User: The target is an HTH LytTR-type domain-containing protein from Bacillota. The site mixes tyrosines and methionines with charged side chains and loop backbone, so a binder must cover greasy surface without stranding polar groups. How does a nanobody manage that?
The target sequence: MKYYKEVFKKRIAVKVKRQHRYLEINDIMYVESDKHVLNIHLKDSRVIQTTEKLSELEKTINSKRFIRCYQSYLVNMDYIKDAKTDFILSNDIRIPIRVRGRKEIIERYHKYYSAERMNDHL
The starting nanobody, numbered sequentially rather than by an antibody scheme: EVQLVESGGGQVETGGSLRLSCQASGSISSFQIMAWFRQRPGKEREFVATILIGDGYTTYGSSVKGRFTISRDNAKSTVYLQMNSLKPEDTAVYYCYAFSPGGSSWGQGTQVTVSS

Co-folded model of the target and the binder:
């Protein structure tokens, strides 16, 4: 519980209009790939756009809190409030979960919030 | 800010049952997870059970699985821990915990004492 809150203090640089913008990964709710841009959706409803590839941004984030639940979506599991065929986020946005491997994605979401996971780092 | 208040603790003999309650000052539907932890004498705080508020998925610590059940009542803004087949090793202060991206809350704890 206490360590759960403290495990996640990482900042990343994202290229925005030929400059780097500093983001805390806790503030990222989800990332959407839309053709040639990524839309980084923050918890305060701001959207930061970058031309990086989603796979490269996922590697830069390098956090167990994020899950690639669909080819064009990377989701911070801290903001998931429900899971069915979609993840439902705290702002009620629905993110699809791919059909192939859906059970494994939902299992990873359940494991992320398991009591044993929360206790492992006490 | 949501406050959590535990109740239902007390003394019980080995083999007995107790039900703990954790009442939130606001709706529990705003949390991703609620959980029970406990701190046994001389030990560090450890998890007991969790419930994902959205889909109701539950998990349990290995020492309590099969004996304890976590549940919720959204209408009463309350989470429960039903403790059956209690053992002296279950003697602890039990804490309610709630998490959302906006923050987390702990209750003050309720004492459970299981006598031989």
């Amino acid at each position: 519980m206490k360590y759960y809150k403290e495990v996640f203090k990482k900042r990343i640089a994202v290229k925005v209009k030929r400059q780097h913008r500093y983001l805390e990964i806790n503030d990222i709710m989800y990332v959407e790939s839309d053709k040639h841009v990524l839309n980084i959706h923050l918890k305060d409803s701001r959207v930061i756009q970058t031309t990086e590839k989603l796979s490269e941004l996922e590697k830069t984030i390098n956090s167990k809190r994020f899950i690639r639940c669909y080819q064009s979506y990377l989701v911070n599991m801290d903001y998931i409030k429900d899971a069915k065929t979609d993840f439902i986020l705290s702002n009620d946005i629905r993110i699809p979960i791919r059909v192939r491997g859906r059970k494994e994605i939902i299992e990873r979401y359940h494991k992320y919030y398991s009591a044993e996971r929360m206790n492992d780092h006490l | 800010e949501v406050q959590l208040v535990e109740s239902g603790g007390g003394q019980v003999e080995t083999g007995g049952s107790l039900r703990l309650s954790c009442q939130a000052s606001g709706s529990i539907s705003s949390f991703q997870i609620m959980a029970w932890f406990r701190q046994r004498p001389g030990k560090e705080r450890e998890f007991v059970a969790t419930i994902l508020i959205g889909d109701g998925y539950t998990t349990y610590g290995s020492s309590v699985k099969g004996r304890f059940t976590i549940s919720r009542d959204n209408a009463k803004s309350t989470v429960y821990l039903q403790m059956n087949s209690l053992k002296p090793e279950d003697t602890a202060v039990y804490y309610c915990y709630a998490f959302s991206p906006g923050g987390s809350s702990w209750g003050q704890g309720t004492q459970v004492t299981v006598s031989s």

Expert: It starts with CDR2 against the target's Tyr109, His110 and Tyr113, CDR3 against Asp78 and Tyr79, and framework residues over Ala115, Met118 and Asn119. Every structure and effect on binding here is computed, not measured.

User: The binder's Tyr97, in CDR3, packs on the target's Met118. Estimate whether Tyr97Thr improves, impairs or maintains binding.

Expert: It likely impairs it severely, and no reliable complex is predicted. Methionine sits well against aromatic rings, and threonine is probably too short to reach it.

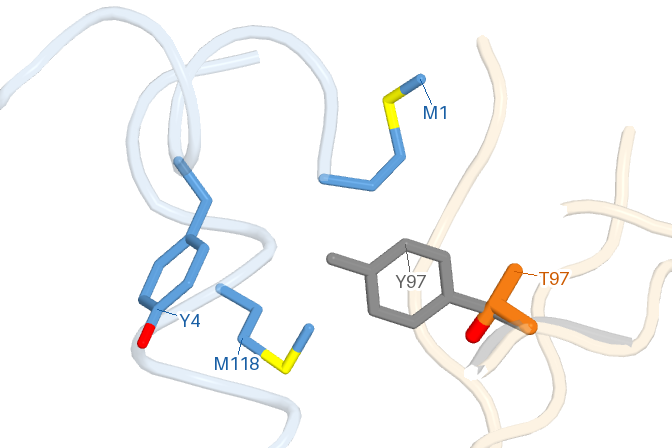
Tyr97Thr overlaid on the earlier pose near Met1, Tyr4 and Met118, with the old side chain gray, the new one orange and target residues blue. Dashes in these pictures mark polar contacts in a single prediction; the text follows the consensus of the predictions, so the two can differ.

User: In CDR2, Tyr57 rests on the target's His110. Tell me what Tyr57Arg does to affinity.

Expert: It lowers predicted affinity sharply, leaving the binder's placement uncertain. A flexible, charged chain may be a poor replacement for a ring against histidine.

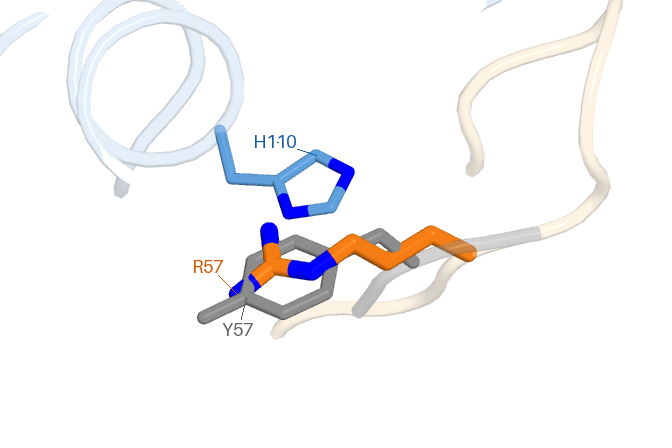
Tyr57Arg beside the target's His110.

User: With Tyr57Asn at that same His110 contact, would the binder hold on more firmly?

Expert: No, less firmly, according to the prediction. Asparagine still touches His110 but offers less surface. Both substitutions suggest that the broad aromatic face matters.

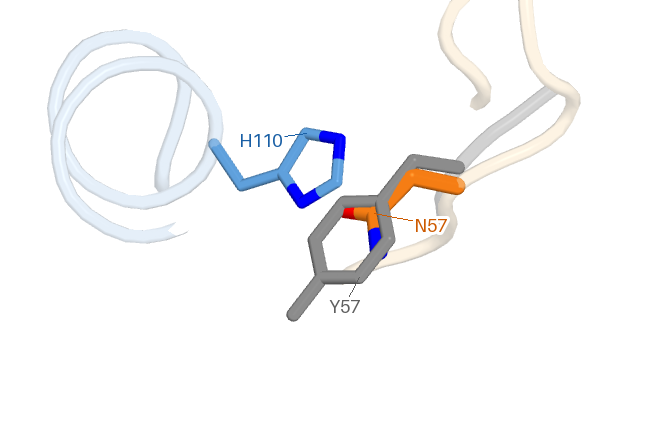
Tyr57Asn with the target's His110.

User: Gln32, in CDR1, grazes the target's Asp78, Tyr79, Ile80, Lys81, Ser90 and Tyr113. Relative to the best design so far, still the starting one, is Gln32Glu tighter or looser?

Expert: Much looser in the prediction, with no trustworthy pose. Glutamate gives up the amide's hydrogen bond donor and probably brings unwelcome negative charge near Asp78 and the backbone carbonyls.

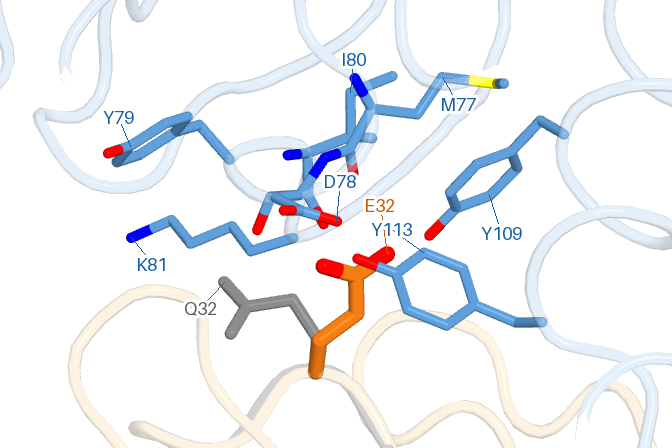
Gln32Glu superimposed on the earlier pose, by the target's Met77 to Lys81, Tyr109 and Tyr113.

User: Gly54, in CDR2, lightly brushes the target's Lys81 and Asp82. Gain, loss or no change from Gly54Pro?

Expert: A large predicted loss, and the complex is left unresolved. The loop may need glycine's small size or backbone freedom, and proline removes both.

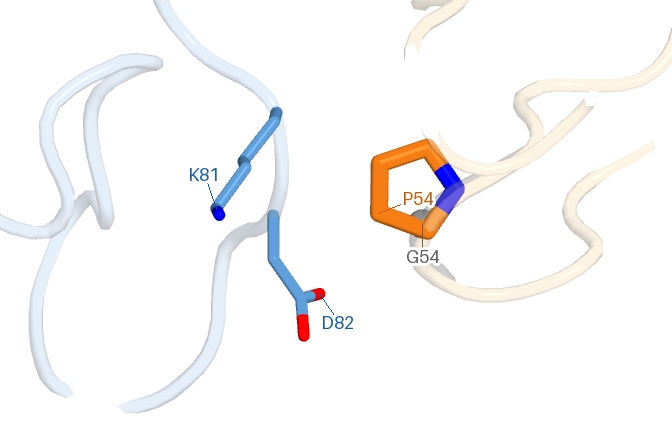
Gly54Pro placed on the earlier pose near the target's Lys81 and Asp82.

User: Phe99, in CDR3, lies against the target's Asp78 and Tyr113. True or false: Phe99Pro would cost some binding.

Expert: True, much of the predicted binding is lost, and no convincing pose remains. Proline removes the aromatic surface next to Tyr113 and may also distort the loop.

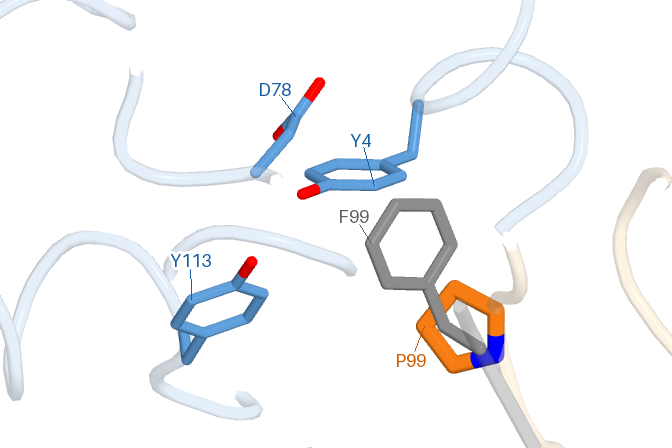
Phe99Pro overlaid on the earlier pose, with the target's Tyr4, Asp78 and Tyr113.

User: Back at Gly54, just touching the target's Lys81 and Asp82, estimate the effect of Gly54Ser.

Expert: It likely impairs binding. Serine packs on Asp82 and hydrogen bonds to the target's Tyr109, so the contacts alone do not explain the decline. As with proline, the cost may lie in the loop's shape.

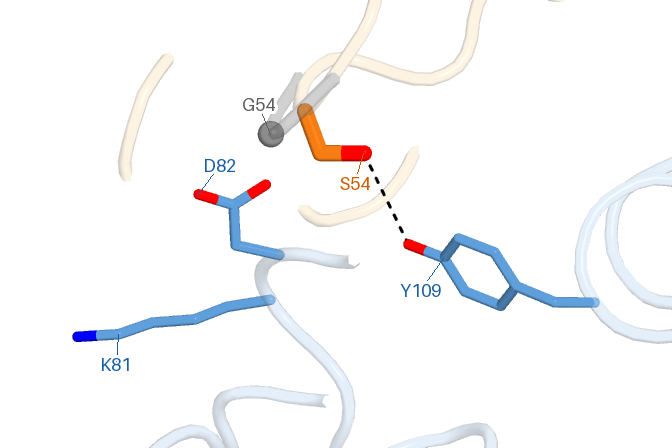
Gly54Ser among the target's Lys81, Asp82 and Tyr109.

User: Asp55, in CDR2, hydrogen bonds to the target's His110. What does Asp55Tyr do to affinity?

Expert: It lowers predicted affinity greatly, with no dependable binding mode. A short carboxylate is a good partner for histidine, whereas the bulky ring probably cannot preserve that bond.

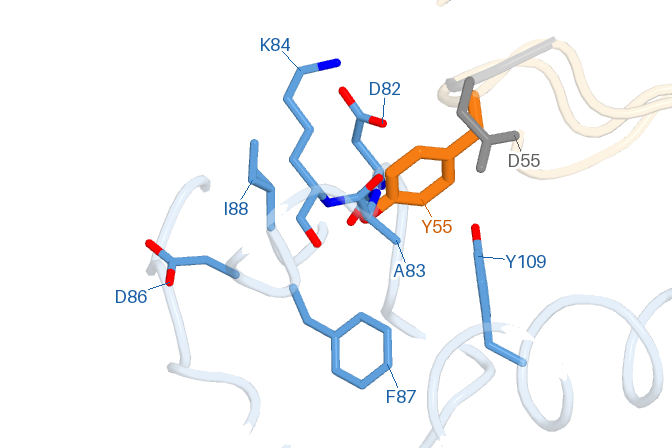
Asp55Tyr set on the earlier pose near the target's Asp82 to Lys84, Asp86 to Ile88 and Tyr109.

User: Pro101, in CDR3, packs against the target's Tyr79. Would Pro101Glu hold on more firmly?

Expert: No, far less firmly by prediction, and its position on the target is unclear. Proline stacks well on tyrosine, while glutamate likely loses that fit and adds a negative charge near the target's Asp78.

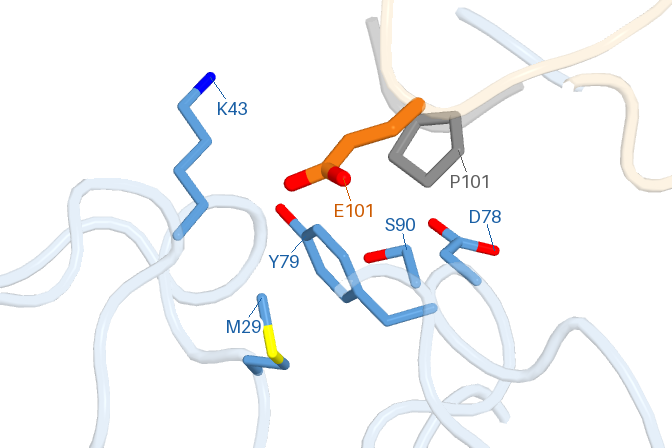
Gln-free view aside, Pro101Glu is overlaid on the earlier pose with the target's Met29, Lys43, Asp78, Tyr79 and Ser90.

User: Gln32 only skims the target's Asp78 to Lys81, Ser90 and Tyr113. Is Gln32Asp tighter or looser than the best design so far?

Expert: Predicted to be far looser, again without a credible pose. Two acids of different lengths fare alike, which points to the carboxylate as the problem.

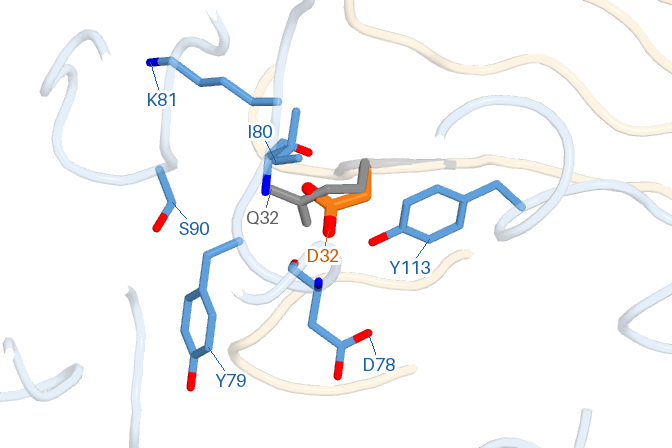
Gln32Asp superimposed on the earlier pose beside the target's Asp78 to Lys81, Ser90 and Tyr113.

User: At that same lightly touching glutamine, gain, loss or no change from Gln32Asn?

Expert: A predicted gain, and this mutant becomes the best design so far. Asn32 hydrogen bonds to the backbone of the target's Asp78 and Ile80, and to Tyr113. The shorter chain seems to position the amide well, and unlike the similarly sized aspartate, it can donate hydrogen bonds as well as accept them.

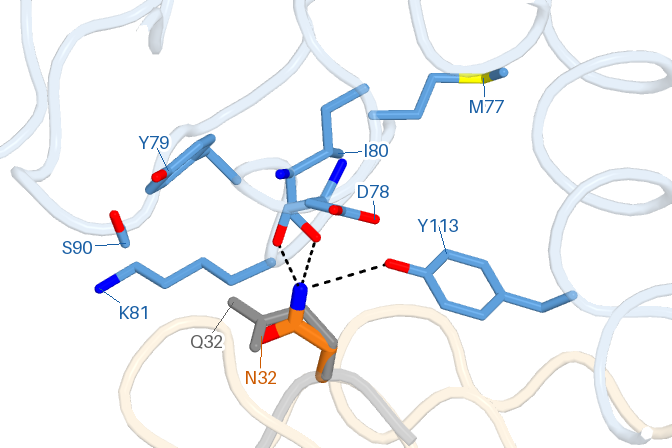
Gln32Asn with the target's Met77 to Lys81, Ser90 and Tyr113.

User: Asn32 now bonds to the target's loop backbone and Tyr113. True or false: Asn32Tyr would cost some binding.

Expert: True, the predicted loss is large and no clear pose emerges. Tyrosine is probably too big for this spot, and its single hydroxyl is unlikely to reproduce the amide's network.

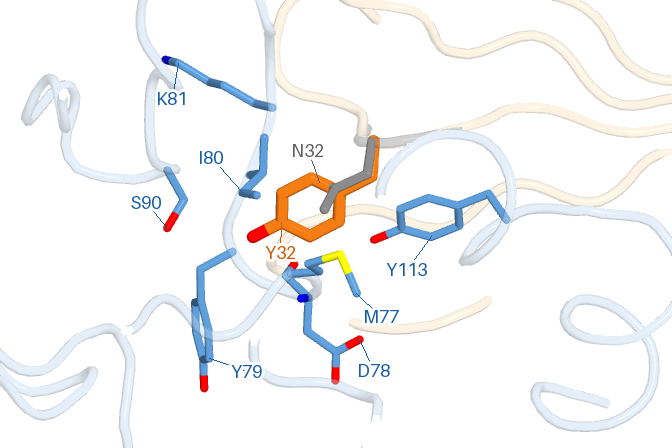
Asn32Tyr placed on the earlier pose by the target's Met77 to Lys81, Ser90 and Tyr113.

User: With Asn32 kept, Phe99 makes only glancing contact with the target's Asp78, Tyr113 and His121. Estimate the effect of Phe99Asn.

Expert: It likely impairs binding severely, leaving no reliable complex. Such light contacts hardly explain that, but together with the proline result it suggests that the ring supports CDR3 or shields the interface from water.

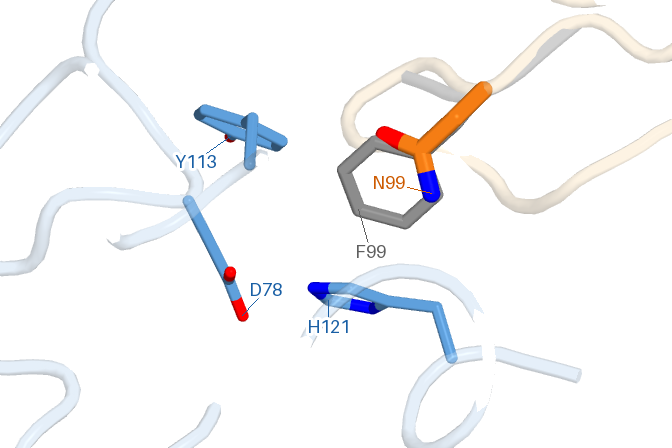
Phe99Asn overlaid on the earlier pose near the target's Asp78, Tyr113 and His121.

User: Leu52, in CDR2, nestles against the target's Tyr109 and Tyr113. Tell me what Leu52His does to affinity.

Expert: It lowers it, as modelled. Histidine touches both tyrosines and the target's His110, while the binder's Asp55 now sits close to the like-charged Asp82. A polar ring probably suits this aromatic patch less well than greasy leucine.

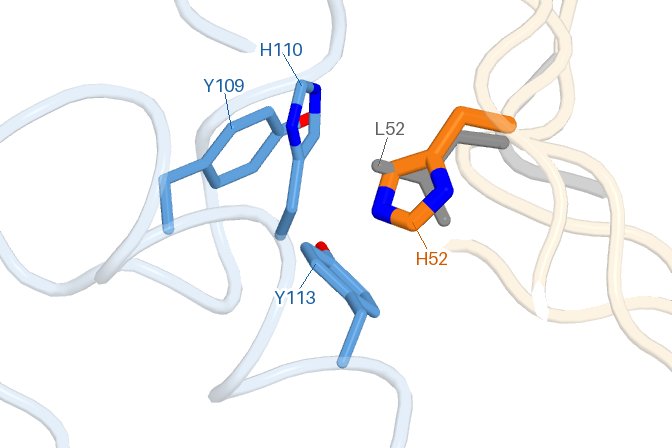
Leu52His against the target's Tyr109, His110 and Tyr113.

User: Ala35, in CDR1, hardly reaches the target's Met118. Would Ala35Trp grip more firmly?

Expert: No, about as firmly as before in the prediction, so it is not kept. Tryptophan packs on the target's Arg117 and Met118, and the binder's Asn32 and Phe99 gain packing on Tyr113 and Arg117, respectively. However, its Phe47 loses Ala115 and its Thr50 loses Met118, so the changes appear to cancel.

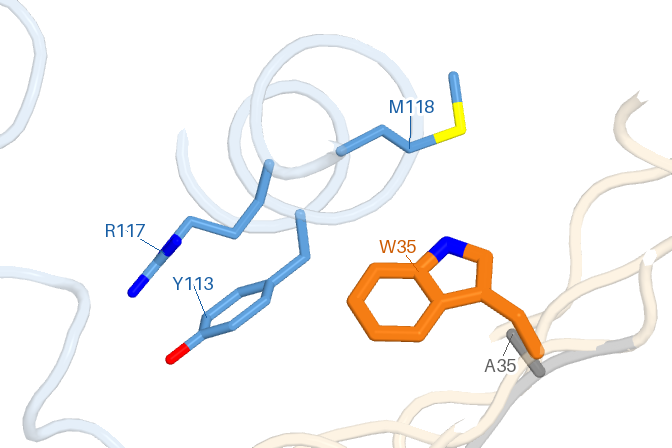
Ala35Trp near the target's Tyr113, Arg117 and Met118.

User: Gly54 still only brushes the target's Lys81 and Asp82. Relative to the best design so far, is Gly54Arg tighter or looser?

Expert: Much looser, by prediction. Arginine packs on both but brings its positive charge close to Lys81, and the binder's Asp55 ends up near Asp82. Repulsion may contribute, though the losses with proline and serine suggest that simply giving up glycine is costly.

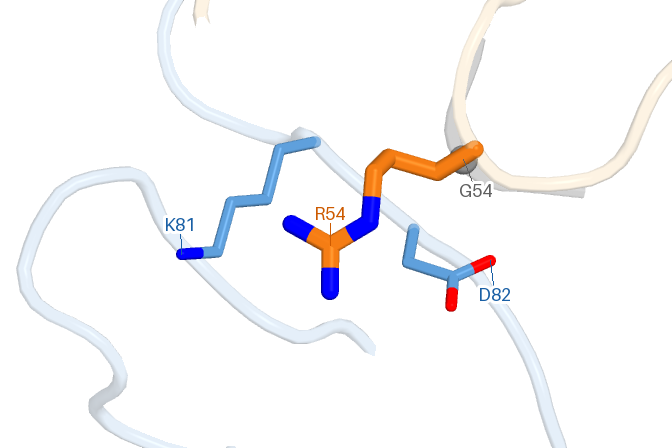
Gly54Arg beside the target's Lys81 and Asp82.

User: Thr50, in CDR2, contacts the target's Met118. Gain, loss or no change from Thr50Ile?

Expert: Essentially no predicted change, so threonine stays. Isoleucine keeps Met118 and also reaches the target's Tyr113. The position seems to accept either branched side chain without rewarding the extra hydrophobic surface.

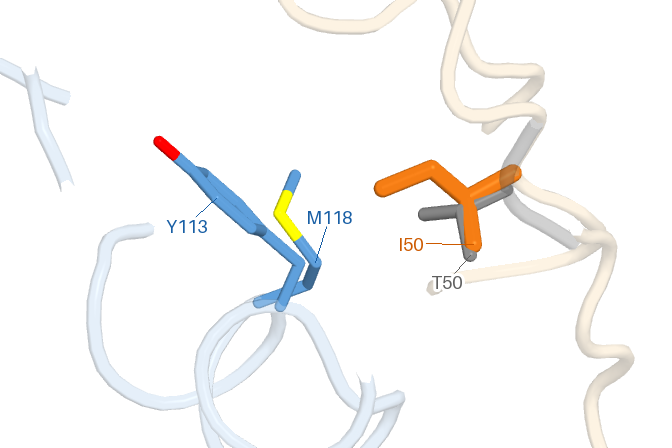
Thr50Ile with the target's Tyr113 and Met118.

User: Ile33, in CDR1, packs on the target's Tyr113 and Met118. True or false: Ile33Val would cost some binding.

Expert: False, it gains predicted binding and is kept. Valine retains Tyr113 and lets go of Met118, while neighboring Asn32 now packs on Tyr113 too. Trimming one carbon may let CDR1 settle more snugly. The binder's Asp55 approaches Asp82 here as well, so that pairing alone is unlikely to explain the Leu52His and Gly54Arg losses.

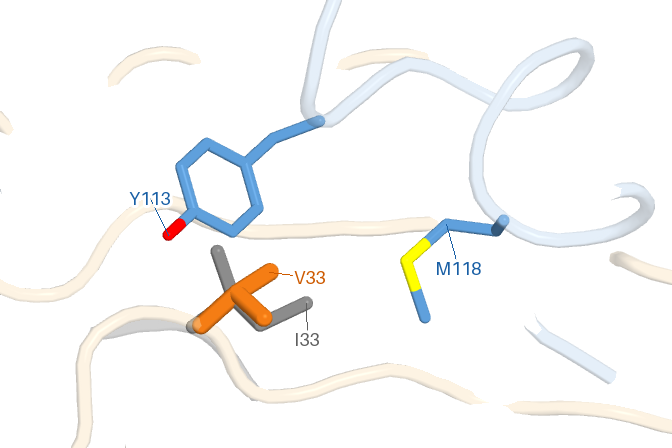
Ile33Val next to the target's Tyr113 and Met118.

User: Which design is best overall?

Expert: It is Gln32Asn/Ile33Val, predicted to bind far better than the start, with a confidently modelled interface.
Its sequence: EVQLVESGGGQVETGGSLRLSCQASGSISSFNVMAWFRQRPGKEREFVATILIGDGYTTYGSSVKGRFTISRDNAKSTVYLQMNSLKPEDTAVYYCYAFSPGGSSWGQGTQVTVSS

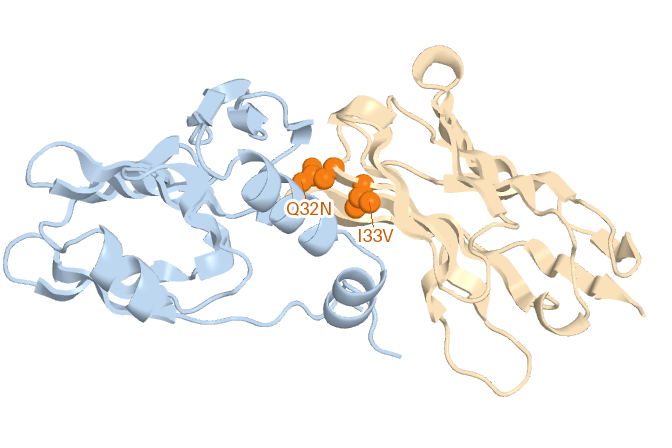
The whole final complex, with the target pale blue, the binder pale orange and the side chains that differ from the start as orange spheres.

User: What does this target want from a binder?

Expert: The predictions favor a short, neutral amide at binder position 32, bonding to the target's Asp78 and Ile80 backbone and to Tyr113, with a compact valine beside it at 33. They favor rings at binder positions 57, 97, 99 and 101: tyrosines on His110 and Met118, phenylalanine by Tyr113, and proline on Tyr79. In CDR2, they prefer leucine at 52 against the target's tyrosines, glycine at 54, and aspartate at 55 to pair with His110. The framework's Phe37 and Phe47 also cover Met118, though no mutant tests them.

The predictions disfavor acids at binder positions 32 and 101, bulky rings at 32 and 55, and replacing glycine at 54 or the interface aromatics. Added bulk at 35 or 50 is tolerated but brings no expected benefit, so a close fit appears to matter more than additional contacts.